Nanobody design against an HPt domain-containing protein

The target is an HPt domain-containing protein from the Acinetobacter calcoaceticus/baumannii complex: MYKDFIINQIESSIKNMEDALSLDSKFNQQRQLNETMHYAKGLVTGLGLANVIDLNEYKMYIEDISDQHSALLEKIASNVLGKV

The starting nanobody, numbered sequentially like the target, is: QVQLQESGGGLVQAGGSLRLSCAASGHTFSSYAMGWFRQAPGKEREFVGAISRSGDGSSYADSVKDRFTISRDNAKNTVYLEMNNLKPEDTAVYYCAAIKKLSGLRLTEEDVDYWGQGTQVTVSS

Computed backbone of the complex, before any changes:
């Protein structure tokens, strides 16, 4: 069904935020993280406005994206430079 | 560690309602998304529904959508499952689950960091 395909696209976009960690500088990591976050938010917002996902599902994804962004920022900040 | 304790299970007639509670003890309940799973005899444990850390977002299995409602009270470290219009097919042991990192709307057992002990719900026809 269309909804299963759409959900897979949303969840792939959120997972793709992790790709930032493969880059070789904190600046590039943060830039890529922010770009992929905005892509995921845009996708989720557009599908919410189109009523493909309901309001509760929209809020779940927005919170998931925000949590993922915060977790990945924390990994970038604590990476290599701060480790003992 | 987080410890989860369900209550509110029991025997109920088809068409009836039941409210399950899950009390959390230990550290920061508000750091976890919460979910409910259930396991009928001879079947795999299946996802019922989840609620985000803030309580603003939620998702449900298709089989329970519009009949079940998840809510949480972070001040009381408690998550609830309101079950309405119960059917014999809803007979199962219901488990509370704590999830540190959400992976979307469709959760599996592998997503769960802490499980409750389970509470039996039996729906008679």

All structures and binding effects here are predicted by computation, not measured.

1. How does G57→A in the binder's CDR2 affect the predicted favourability of binding? It drops sharply. The glycine only grazes target N56, K59 and M60, yet with alanine no reliable complex is modelled. There may be no room for a methyl group, or the loop may need glycine's backbone freedom. The starting design remains the current lead.

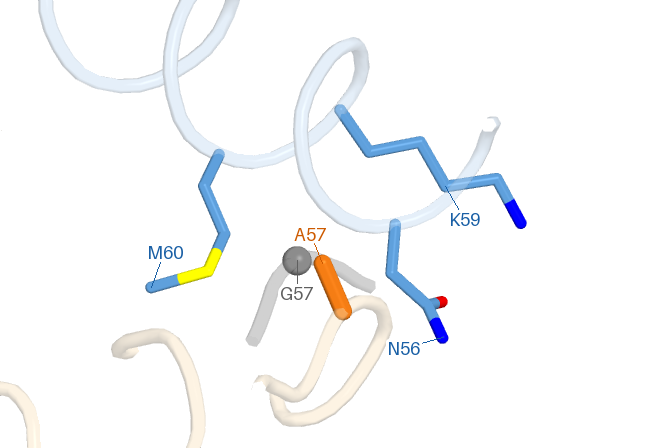
G57→A near target N56, K59 and M60, with the old side chain in gray, the new one in orange and target residues in blue. Dashes in these pictures mark polar contacts in a single prediction; the discussion ignores those that don't recur across predictions.

2. Does K101→T + G104→W in CDR3 make the modelled association less stable? Yes, much less stable. Binder K101 lightly touches target Q68, and G104 skims target E11 and D64. The variant has no dependable placement. A bulky indole could crowd the target's helices, but the loss of lysine may also matter.

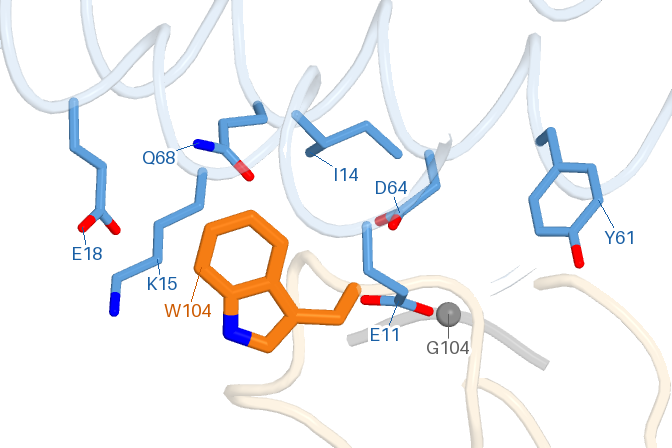
G104→W with target E11, Y61, D64 and Q68.

3. Keep, cut or indifferent on A50→Y in CDR2? Cut; predicted binding worsens. The alanine makes only slight contact with target M60, and with tyrosine the binding position becomes uncertain. The ring probably needs more space than this spot offers.

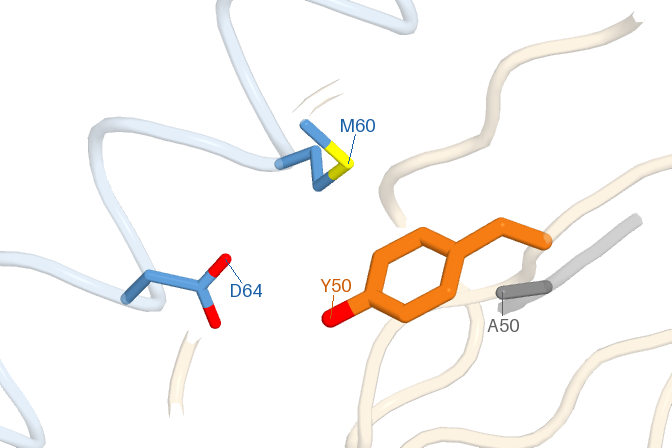
A50→Y beside target M60 and D64.

4. What does I51→S + R53→H in CDR2 do to predicted binding? It weakens it. Binder position 51 only brushes target M60 either way. R53 has a backbone hydrogen bond to target E63 and a salt bridge to target D67; histidine hydrogen-bonds to both and rests against E63. Binder G104 and R106 gain hydrogen bonds to target D64 and N8. Losing a positive charge at this acidic patch may outweigh those gains, though serine could also loosen the loop.

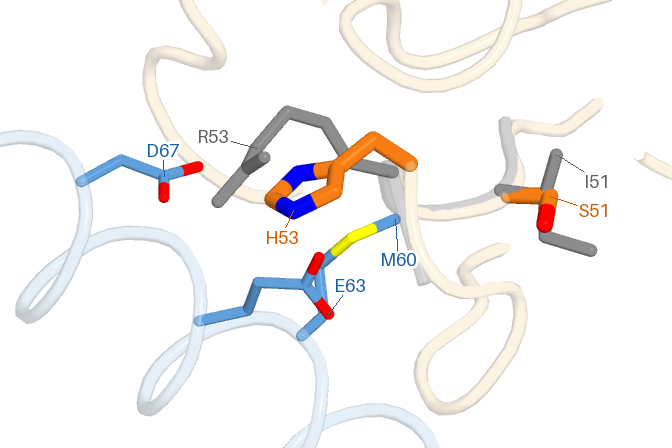
I51→S + R53→H with target M60, E63 and D67.

5. Is the association predicted to be less stable with S52→D + G57→E in CDR2? Yes, by a wide margin. Binder S52 sits against target E63 and hydrogen-bonds to it, while the variant finds no convincing fit. Aspartate would likely repel that glutamate, but replacing binder G57 is already damaging alone.

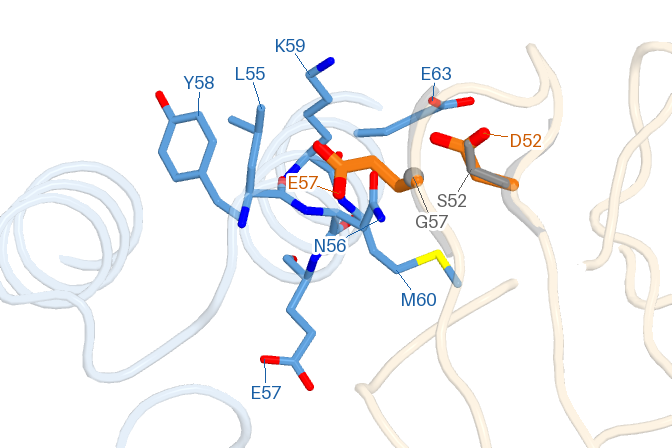
S52→D + G57→E laid onto the earlier design's pose, with target N56, E57, K59, M60 and E63.

6. What is the call on S54→V + S58→G in CDR2? Cut; modelled binding is far worse. Binder S54 makes two hydrogen bonds to target E63, one through the backbone, and S58 pairs backbone to backbone with target N56. The variant cannot be placed with confidence. Valine lacks the hydroxyl and glycine may slacken the pairing, so either could be responsible.

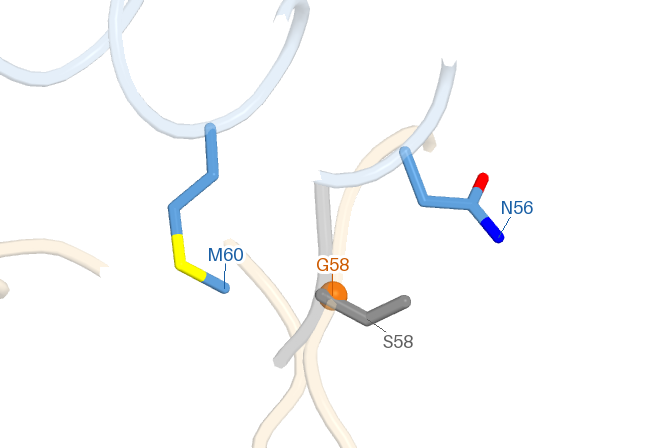
S58→G beside target N56 and M60.

7. How is the computed favourability of binding affected by S54→R + G57→W in CDR2? It falls steeply, and no trustworthy arrangement emerges. Arginine might seem a good replacement for the binder serine that bonds to target E63. Here, though, it comes with tryptophan at a position that does not tolerate even alanine, so its own effect is unknown.

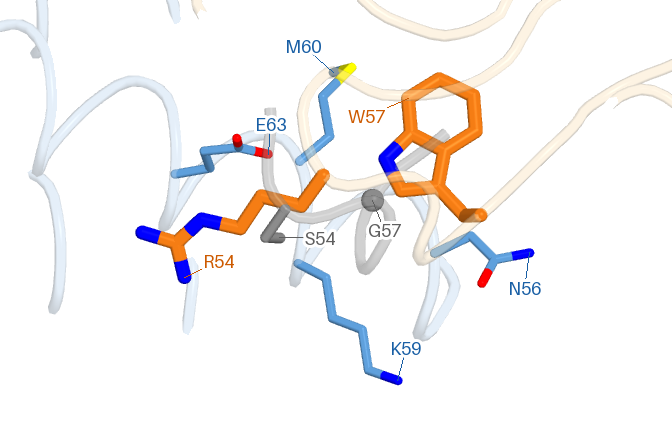
S54→R + G57→W with target N56, K59, M60 and E63.

8. Does I51→F in CDR2 + L102→H in CDR3 destabilize the modelled complex? Yes, it does. Binder position 51 still hardly reaches target M60. L102 lies against that methionine, whereas histidine lies against target D64. Binder G104 and R106 again gain hydrogen bonds to target D64 and N8. The lost hydrophobic contact is a plausible cost, though phenylalanine may contribute.

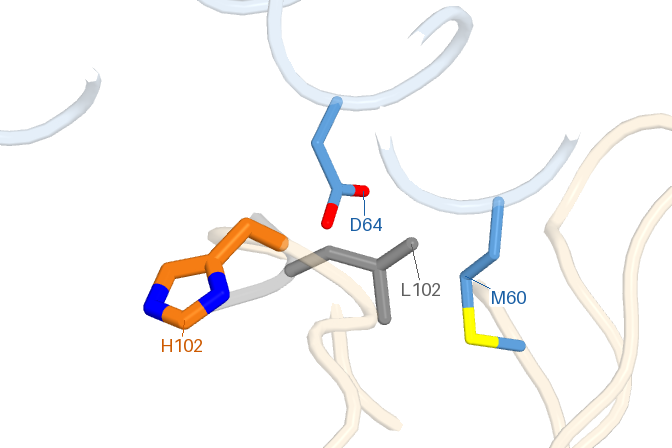
L102→H with target M60 and D64.

9. Keep, cut or indifferent on L105→F in CDR3? Cut; expected binding declines. The leucine nestles against target E57, M60 and Y61, with a backbone hydrogen bond to target E11. Phenylalanine leaves the complex poorly defined. It is also hydrophobic, so its larger, flat shape is the likelier problem.

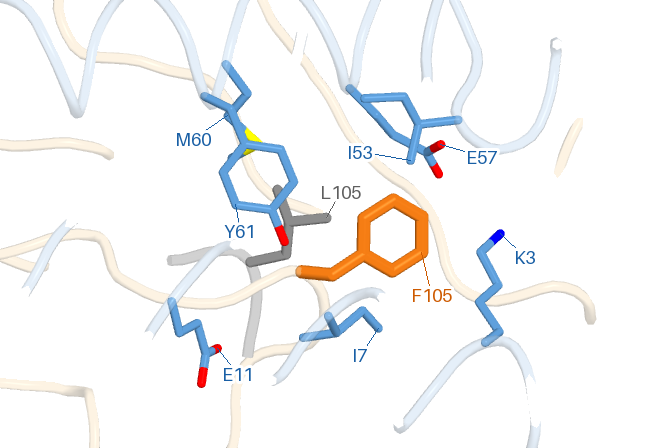
L105→F among target I7, E11, E57, M60 and Y61.

10. How does predicted binding respond to D56→G in CDR2 + L105→G in CDR3? It becomes far less favourable, with no clear binding position. The changes remove the binder aspartate that leans on target K59 and the leucine that covers target E57, M60 and Y61. Lost packing and floppier loops could both contribute.

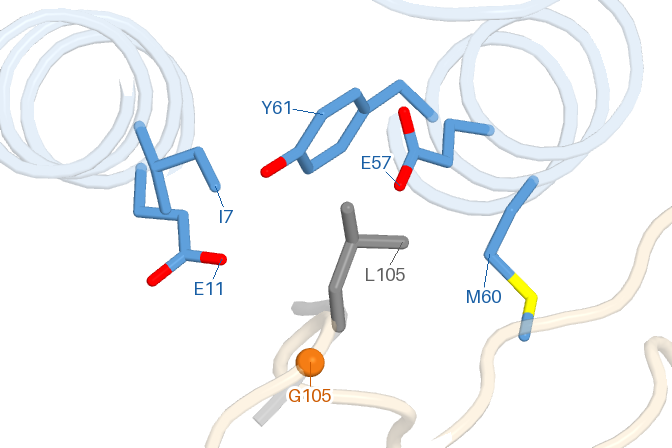
L105→G laid onto the earlier design's pose, with target E11, E57, M60 and Y61.

11. Does S52→Y in CDR2 make the predicted association less stable? Yes, far less. The serine fits against target E63 and hydrogen-bonds to it, but tyrosine yields no reliable complex. Both carry a hydroxyl, which suggests that small size matters here.

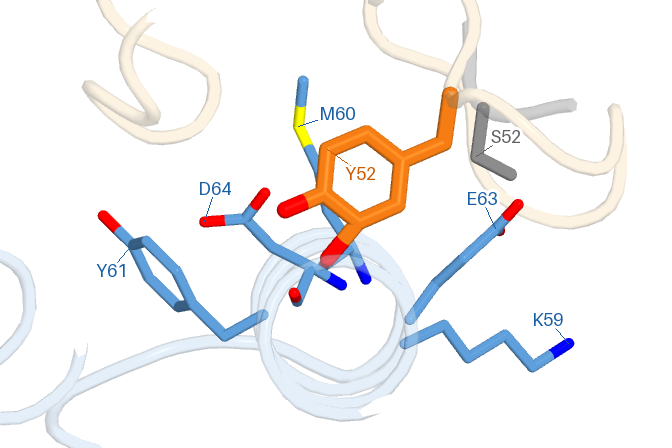
S52→Y with target K59, M60, E63 and D64.

12. What is the call on S103→G + L107→R in CDR3? Keep; predicted binding improves, and this variant becomes the current lead. The binder shifts on the target. S103 only skims target E11 and D64, whereas glycine makes a backbone hydrogen bond to target Q68. L107 has no steady contact, and arginine just reaches target E11 and Y61. Binder L102 moves from target M60 to L72, S52 settles against target M60, and R53 gains a salt bridge to target E63. Binder L105 gives up its hydrogen bond to target E11 and its packing against E57. Glycine's flexibility and added positive charge near an acidic surface may both favor the new fit.

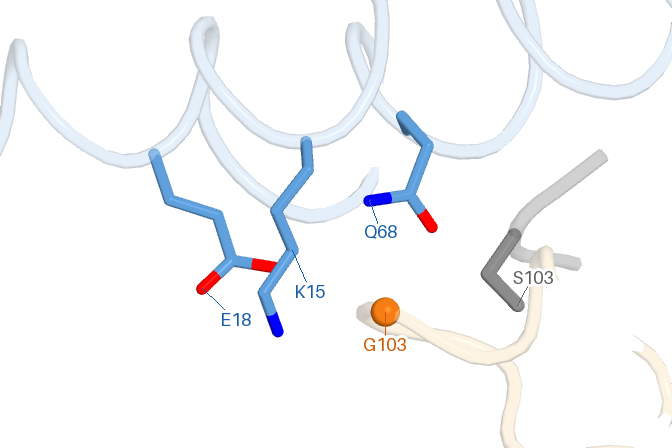
S103→G with the earlier binder laid onto the variant's pose, showing target K15, E18 and Q68.

13. How does S59→L in CDR2 affect the modelled favourability of binding? It goes up, making this variant the current lead. Serine contacts target M60, while leucine covers both M60 and Y61. Binder L102 also picks up target A71. A larger nonpolar side chain probably buries more of the methionine and tyrosine patch.

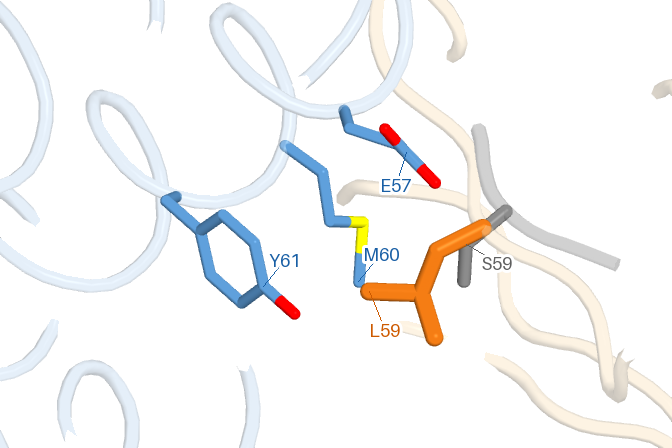
S59→L with target E57, M60 and Y61.

14. Does L105→M + R107→H in CDR3 make the computed association less stable? Yes. In the current lead, binder L105 only grazes target E11, I14, K15 and D64, and methionine makes firmer contact with E11. But binder R107 now lies along target I7 and E11, forming a salt bridge with the latter, and histidine scarcely reaches either. Binder L59 also loses target Y61, and L102 loses target K75. The missing salt bridge is a likely cost, though the two changes are not separated.

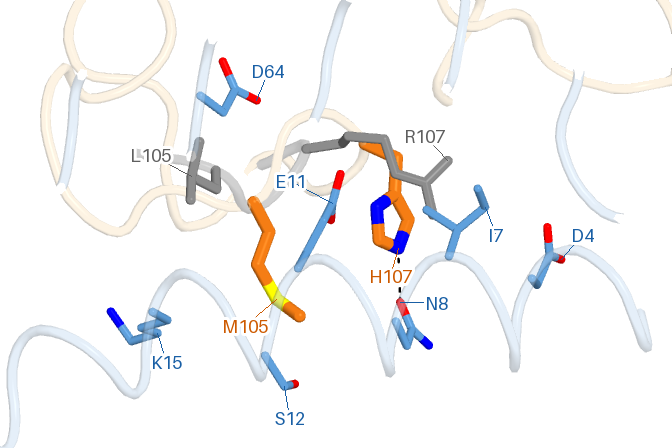
L105→M + R107→H with target I7, E11, K15 and D64.

15. Keep, cut or indifferent on S52→H in CDR2 + R107→W in CDR3? Cut; predicted binding is much worse. The binder moves. Histidine keeps serine's packing against target M60 and E63, and hydrogen-bonds to the E63 backbone and to target D67. Tryptophan trades arginine's hold on target I7 and E11 for target M60. Binder D56 gains a salt bridge to target K59, and L102 gains target D67 and Q68. However, binder R53 and S54 lose their backbone hydrogen bonds to target E63, and R53 loses its salt bridge there. That disrupted network may explain the drop, with either change a possible cause.

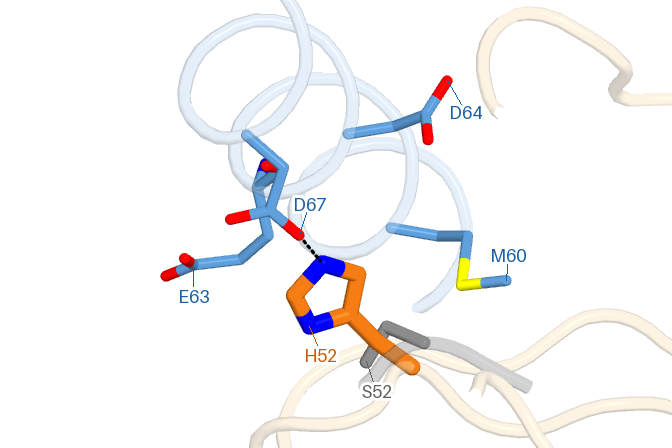
S52→H with target M60, E63, D64 and D67.

16. What happens to the predicted favourability of binding with S58→Y in CDR2? It goes down. In the current lead, the serine's backbone bonds to the backbones of target N56 and E57. Tyrosine keeps only the N56 pairing, adding packing and another hydrogen bond there, while binder framework K65 loses its salt bridge to target E57. The ring may push this edge of the binder out of position.

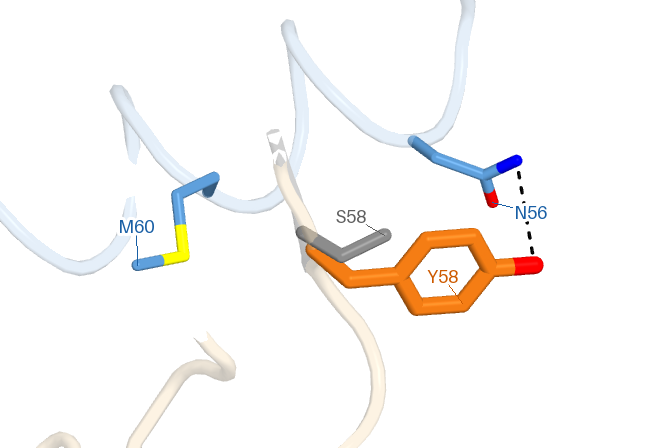
S58→Y beside target N56 and M60.

17. Is the modelled association less stable with S58→T in CDR2 + L105→I in CDR3? No, it is more stable, and this variant becomes the current lead. Threonine retains the backbone pairing with target N56 but not E57. Isoleucine turns leucine's glancing contacts into close packing against target E11, I14, K15 and D64, and adds Q68. Binder R106 also comes to rest on target E11. Isoleucine's shape seems to suit this space between helices, although threonine may share the credit.

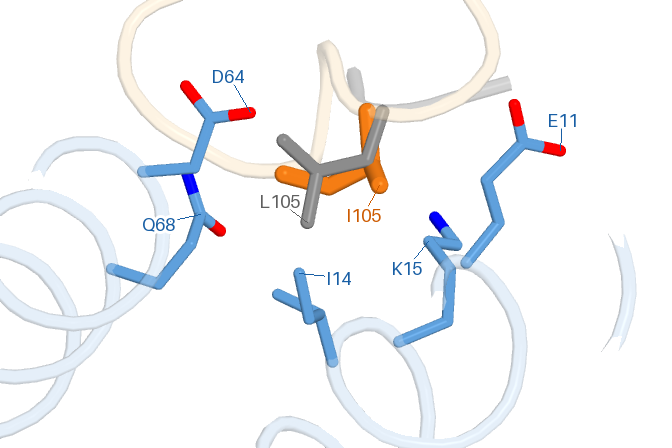
L105→I among target E11, I14, K15, D64 and Q68.

18. What is the call on L102→P in CDR3? Cut; computed binding worsens. Leucine spans target A71, L72 and K75, whereas proline sits against target D67, Q68 and A71. Binder G103 loses its hydrogen bond to target Q68, and I105 loses target I14 and K15, although R107 gains contacts with target I7 and N8. Proline probably reshapes the loop as well as falling short of the hydrophobic patch.

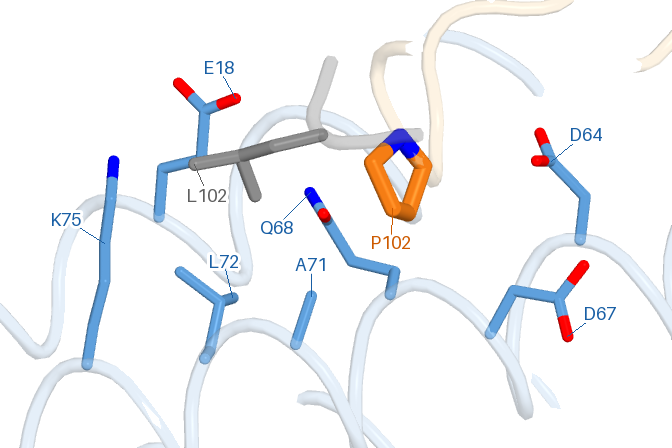
L102→P with target D67, Q68, A71, L72 and K75.

19. How does G57→H in CDR2 affect predicted binding? It becomes far less favourable. Glycine still only brushes target N56, K59 and M60, yet histidine leaves no credible complex. As with alanine, crowding or backbone strain is the likely reason.

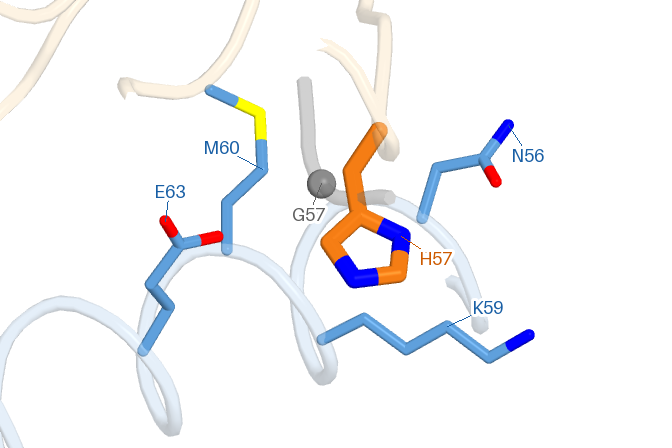
G57→H with target N56, K59, M60 and E63.

The best design is variant 17, which carries S58→T + S59→L + S103→G + L105→I + L107→R. Its interface is modelled with confidence, and it is predicted to bind far better than the starting nanobody.

Its sequence is: QVQLQESGGGLVQAGGSLRLSCAASGHTFSSYAMGWFRQAPGKEREFVGAISRSGDGTLYADSVKDRFTISRDNAKNTVYLEMNNLKPEDTAVYYCAAIKKLGGIRRTEEDVDYWGQGTQVTVSS

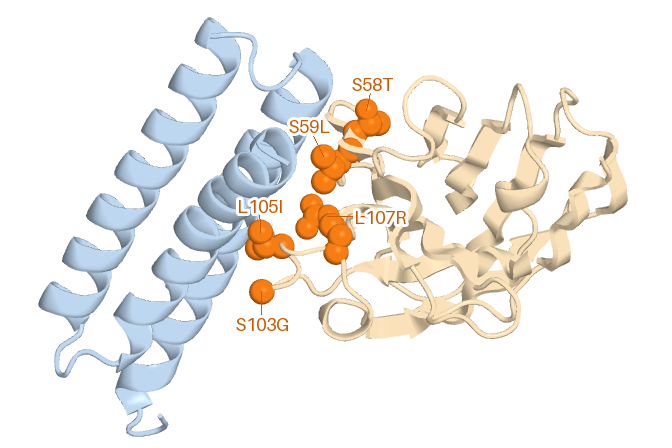
The whole final complex, with the target in pale blue, the binder in pale orange and side chains that differ from the start as orange spheres.

On this target, the predictions favor a CDR2 that grips the acidic E63 and D67. Small hydrogen-bonding serines at binder positions 52 and 54 hold E63, and arginine at 53 forms salt bridges to both. They also favor glycine at binder 57, a small residue at 58 whose backbone pairs with target N56, and leucine at 59 against target Y61. Framework K65 adds salt bridges to target D54 and E57.

In CDR3, the favored pattern is leucine at 102 against target A71, L72 and K75, glycine at 103 with its backbone bonded to target Q68, and isoleucine at 105 against target E11, I14, K15, D64 and Q68. Arginine at 107 meets acidic target residues, pairing with D64 in the final model. The choices at 58, 103, 105 and 107 were introduced in pairs, so their separate benefits are uncertain.

The predictions argue against any side chain at binder 57, aromatic rings at 50, 52, 58 and 105, proline at 102, and probably against giving up the arginines at 53 and 107. A residue that hardly contacts the target is not necessarily free to grow.